# Tuning a minibinder against the regulatory protein ArsR

Our starting design is a 77-residue minibinder that lays its first helix across the target, the bacterial regulatory protein ArsR.

Target sequence: MDTKKAAKIFKALSNPNRLELYFKIAEMHESSFPTDSECFVTDIISSLNIGAPTISHHIKELVNADLISTEKKGKFLICKVNEELIKEVSKLLSLQQQ

Starting design: DLFFEIALSQAFYYLDQGDLERAADAVKEFAEELPPEEFEEFVAEVARELGKEGYTVTIERDGDRVTARIERNDSNQ

Predicted structure:
């Protein structure tokens, strides 16, 4: 992973509310183990004490950084976590091995 | 447009529960965030998409205030 892509990811996660949103999406995704991780945007909004339009702006920022993707399922929208991207970031930040 | 897609998703979430009032409130919250030039397009798109599902949407702006109402078209039958 190049440093420009990594910096874009860290910039997207630098807002505390957006970081909490990302963790909520990731948590909901993992709890639907391991196959049907349908994380509905409406469920995310109902679970947070943040206005829905504000959450939509945060979701857009996370999508632009490739941290999540969205998909229409009928009339609803679902979020998916980019697990491979986060695994790459985790490896980059693992300073144990030098 | 992700802003619009999320607004529709919120509205349909409440409409599927039969809660027209909360669906209207959700649409109202999104419309309140828009400048006047974007408001008209948002209203038209919301009305069109909900109209496909048998709902009539009324969204009005009076200065800084937005009001929204949603009704089921099939109230006579």

At one end of that helix, the binder's L2, F3 and I6 rest on a helical part of the target that includes S56, H57 and I59. Further along, the binder's S9 and F12 meet the target's K75, F76 and L77, while Q10 and Y13 reach its I45 and T42. The binder's second helix covers the target's P53.

Every structure and binding outcome here is computed, with no experiment behind it. Each mutation is made in the binder and judged against the incumbent, the best design so far.

## Design 1: E21R

Q: What is the net effect on binding when the starting design takes E21R?

A: No net effect is predicted. This position on the binder's second helix has no lasting contact with the target as glutamate or arginine, which probably explains why reversing its charge matters so little. The starting design stays.

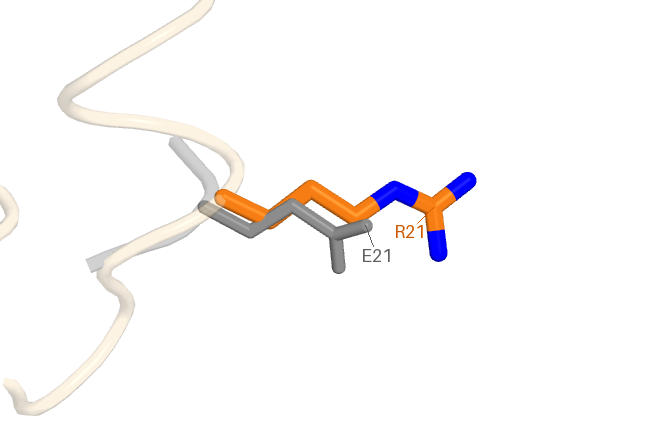
E21R, with the old side chain gray and the new one orange; target residues would be blue, but none is near enough to draw. In every panel, a dashed line is a polar contact in that particular model; the text follows the consensus of the predictions, so the two can differ.

## Design 2: Y13K

Q: Is Y13K an upgrade?

A: Yes, a large predicted upgrade. Lysine rests against the target's T42 just as tyrosine does, while the binder's E5 gains contact with the target's L77, and its S9 with F76. Perhaps trading a bulky ring for a flexible chain lets the first helix settle better. The positive charge may also suit the target's nearby D43, though no steady salt bridge appears. This design becomes the incumbent.

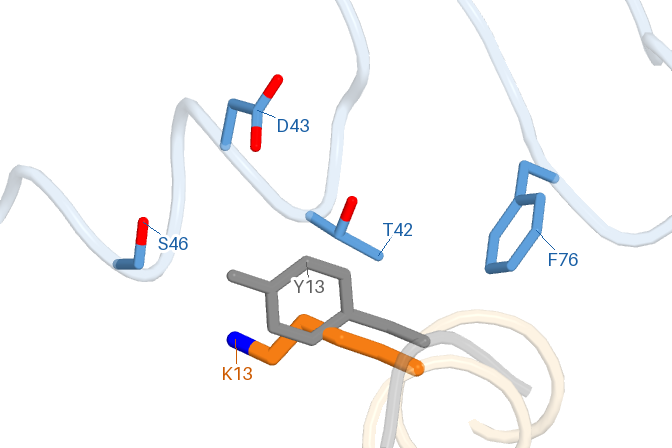
Y13K beside the target's T42, D43, S46 and F76.

## Design 3: F12Y

Q: What is the expected binding outcome of F12Y?

A: Probably unchanged binding. Both rings lie against the target's K75 and F76, and tyrosine's hydroxyl finds no new partner. The incumbent keeps F12.

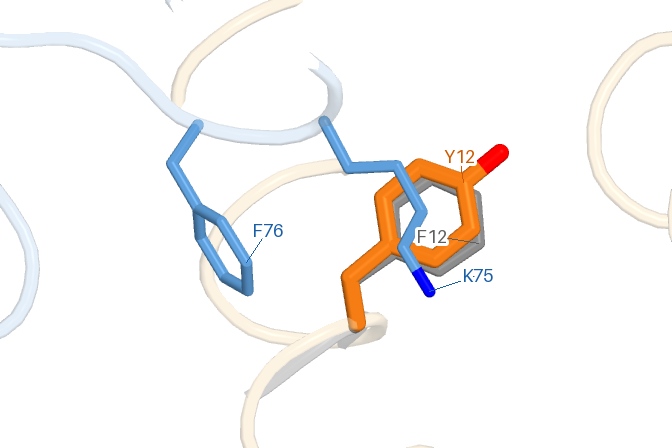
F12Y with the target's K75 and F76.

## Design 4: E5N

Q: What's the verdict on E5N?

A: Neutral, with predicted binding unchanged. Asparagine keeps the contact with the target's L77 but gives up the salt bridge to its K72. Exposed charge pairs often contribute little because water competes for both partners, and that may apply here. E5 stays.

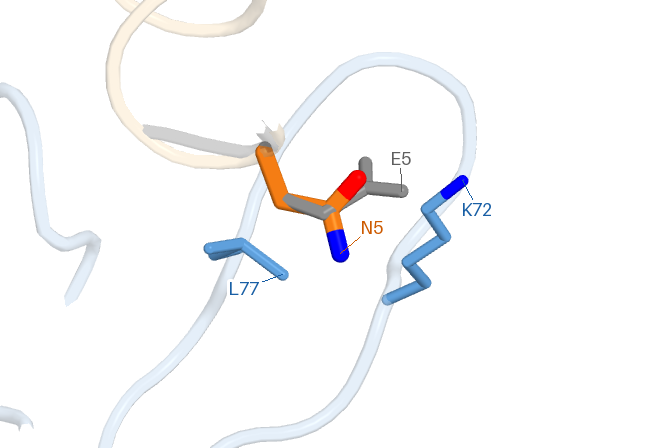
E5N with the target's K72 and L77.

## Design 5: Q10S

Q: What is the net effect of giving the incumbent Q10S?

A: A net loss in predicted binding. Glutamine reaches from the first helix to the target's I45 and A52, whereas serine only grazes T42 and I45. The shorter side chain apparently leaves that hydrophobic surface less well covered, so we keep Q10.

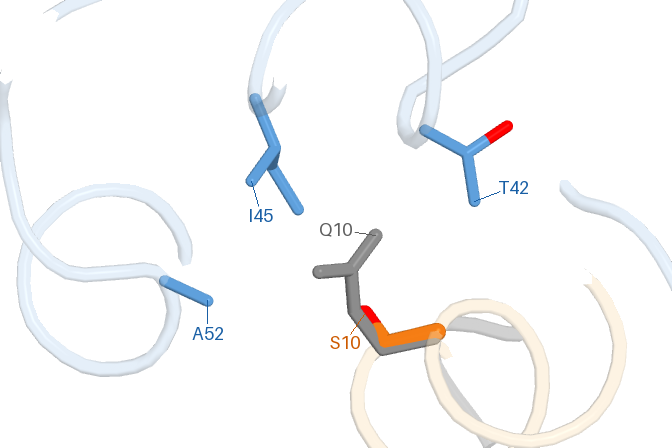
Q10S with the target's T42, I45 and A52.

## Design 6: I6T

Q: Is I6T an upgrade?

A: Yes, the prediction is an upgrade. Isoleucine touches the target's V41, S56 and I59, and threonine keeps only S56. However, the binder's S9 recovers a hydrogen bond to the target's L77 backbone, present at the start but not steady after Y13K. A smaller, more polar side chain may let the helix sit better against that strand. The new incumbent carries Y13K and I6T.

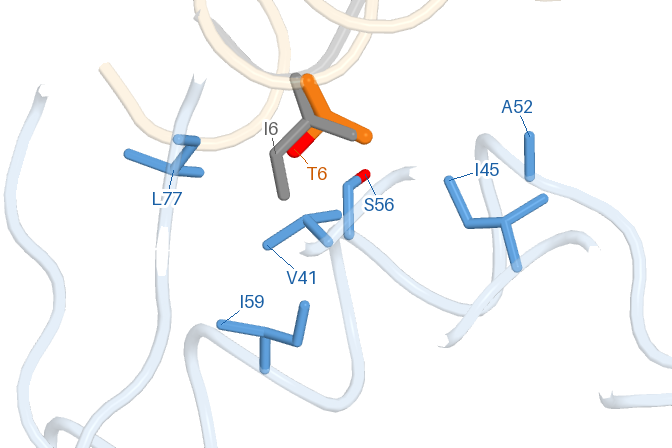
I6T among the target's V41, I45, A52, S56, I59 and L77.

## Design 7: E5I

Q: What binding outcome should we expect from E5I?

A: Probably diminished binding. Isoleucine touches the target's L77 but loses K72, salt bridge included. New contacts, from the binder's L2 to the target's L77 and from its S9 to the K75 backbone, do not compensate. Asparagine loses the same bridge at no cost, albeit before I6T, so the trouble may be a branched, hydrophobic side chain where a polar one fits. E5 remains.

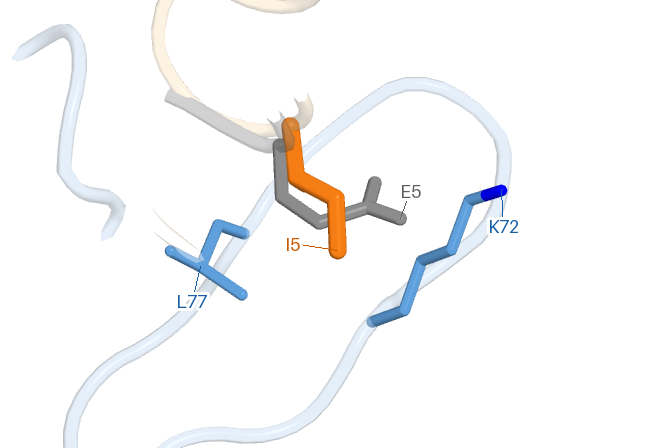
E5I with the target's K72 and L77.

## Design 8: F12Y

Q: What's the verdict on F12Y now that the binder has T6?

A: Neutral again, with no predicted change in binding. The ring still meets the target's K75 and F76. The binder's Q10 picks up the target's A52, to no evident benefit, and the incumbent stands.

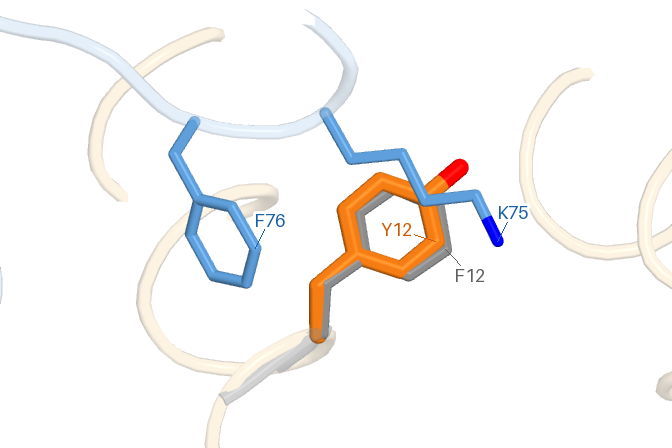
F12Y in the T6 background, with the target's K75 and F76.

## Design 9: A47R

Q: What net effect does A47R have on binding?

A: None is predicted. On the binder's third helix, neither alanine nor the much longer arginine holds a contact with the target, so the interface presumably does not feel the change. A47 stays.

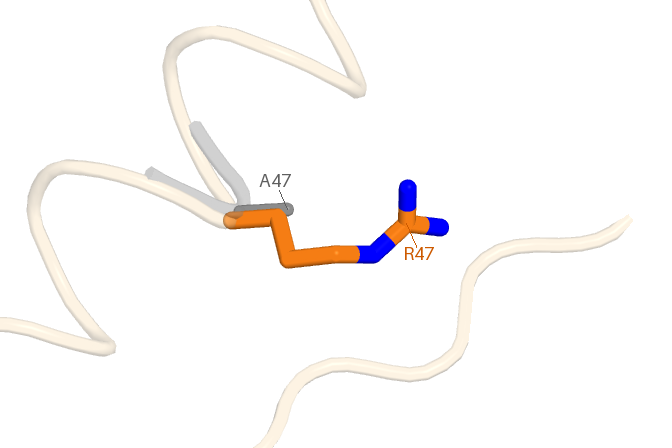
A47R, with no target residue close enough to show.

## Design 10: F12K

Q: Is F12K an upgrade?

A: No, a large predicted downgrade. Lysine loses the target's F76 and only brushes K75. The binder's E5 also lets go of the target's L77, and its S9 of F76. The ring likely steadies this stretch of helix, whereas lysine offers no flat face and brings a positive charge toward another. We retain F12.

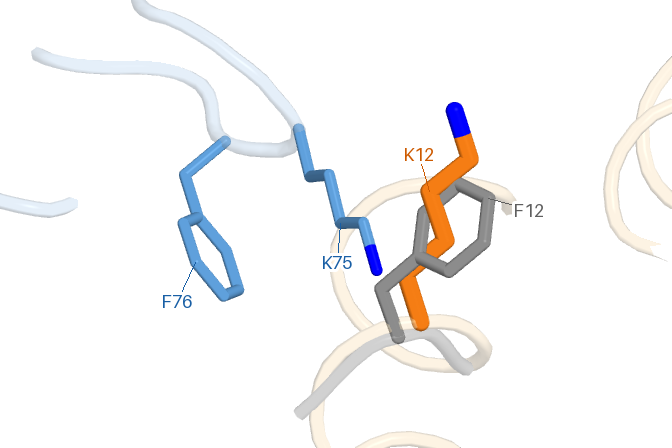
F12K with the target's K75 and F76.

## Design 11: L2K

Q: What is the expected binding outcome of L2K?

A: Probably much diminished binding. Near the start of the first helix, leucine nestles against the target's I59, K60 and T70. With lysine, the modelling cannot place the binder reliably, so there are no new contacts to read. A charge is plausibly unwelcome in this partly hydrophobic site beside the target's K60. L2 stays.

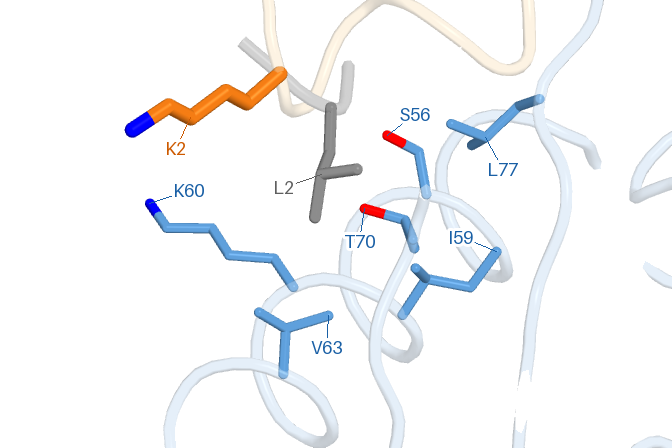
L2K among the target's S56, I59, K60, V63, T70 and L77.

## Design 12: F12W

Q: What's the verdict on F12W?

A: Neutral, as modelled binding holds level. Tryptophan lies on the target's K75 and F76, like phenylalanine and tyrosine. With all three rings accepted and lysine faring badly, aromatic character seems to matter more than ring size. The incumbent is unchanged.

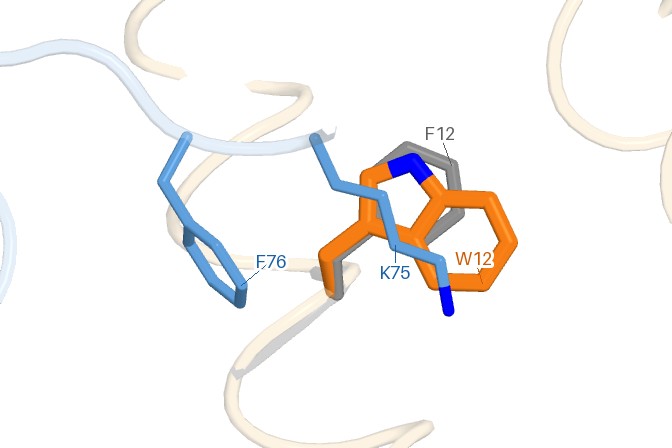
F12W with the target's K75 and F76.

## Design 13: S75H

Q: What is the net effect on binding of S75H?

A: No net effect is predicted. The binder's position 75 is in a loop near the end of its chain, where neither serine nor histidine engages the target steadily. The mutation is not carried forward.

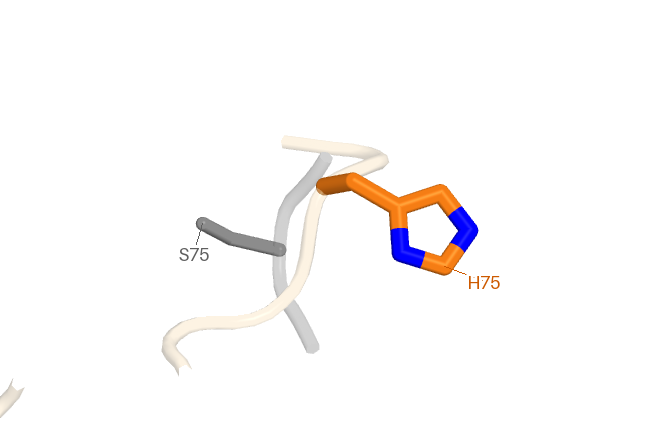
S75H, with no target residue near enough to appear.

## Design 14: E29D

Q: Is E29D an upgrade?

A: No, more of a sidegrade in the prediction. Glutamate on the second helix leans on the target's P53, which the shorter aspartate hardly reaches, while the binder's Q10 gains the target's A52. The weakened contact may be dispensable because the binder's F30 and E33 also cover P53 in the incumbent. E29 stays.

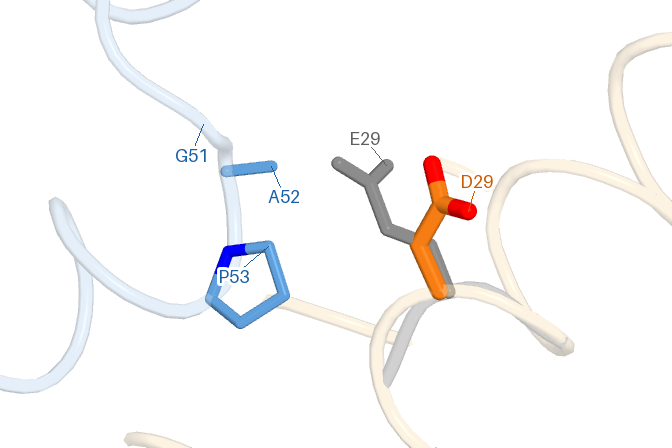
E29D with the target's G51, A52 and P53.

## Design 15: S9D

Q: What binding outcome is expected for S9D?

A: Probably much diminished binding. Like serine, aspartate touches the target's F76 and hydrogen-bonds to its L77 backbone, and the binder's Q10 even gains the target's A52. The contacts therefore do not explain the drop. One possibility is the cost of stripping water from a charged group held against the strand. We keep S9.

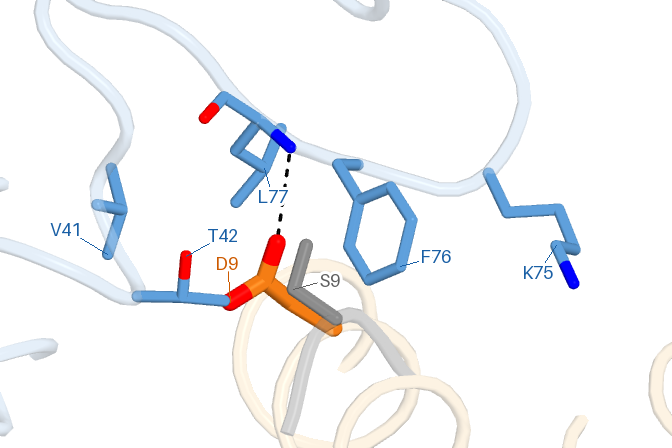
S9D among the target's V41, T42, K75, F76 and L77.

## Design 16: D16E

Q: What's the verdict on D16E?

A: Neutral, with predicted binding unchanged. At the far end of the first helix, aspartate just skims the target's F76, and the longer glutamate rests on it properly. That extra contact at the rim seems to be worth little, and the incumbent stands.

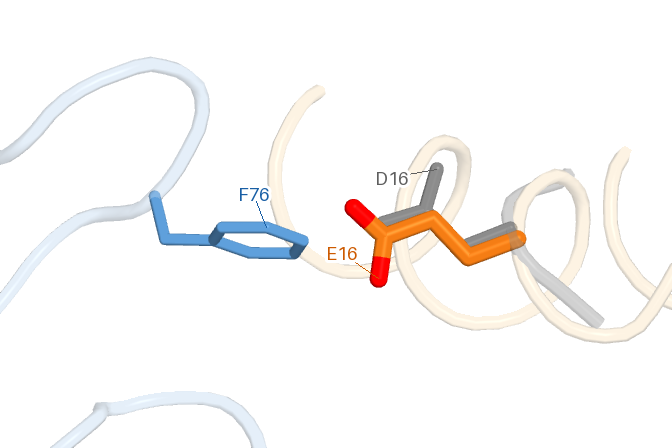
D16E with the target's F76.

## What this target wants from a binder

The best design overall carries Y13K and I6T. It is predicted to bind far better than the starting design, with a confidently modelled interface.

Final design: DLFFETALSQAFKYLDQGDLERAADAVKEFAEELPPEEFEEFVAEVARELGKEGYTVTIERDGDRVTARIERNDSNQ

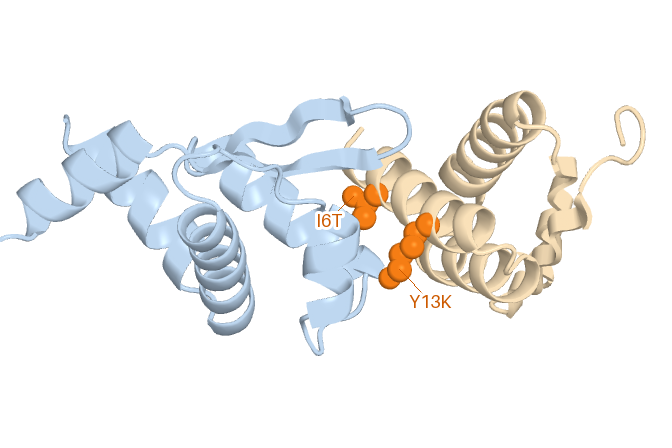
The final complex, with the target pale blue, the binder pale orange and the side chains changed by I6T and Y13K as orange spheres.

The binder's first helix carries most of the interface. The predictions favor leucine at position 2 against the target's I59, K60 and T70, and an aromatic ring at position 12 against its K75 and F76. Between them, they favor a small, uncharged serine at 9, bonded to the target's L77 backbone, and glutamine's reach at 10 toward its I45.

More bulk is not always preferred: threonine beats isoleucine at 6, and lysine beats tyrosine at 13. Position 5 appears to suit a polar residue, with or without a salt bridge. The binder's F3, F30, E33 and E53 also touch the target, but their importance is untested.

The predictions weigh most heavily against lysine at 2 or 12 and aspartate at 9, and also against isoleucine at 5 and serine at 10. The conservative swaps at 16 and 29, like the mutations away from the interface, make no appreciable predicted difference.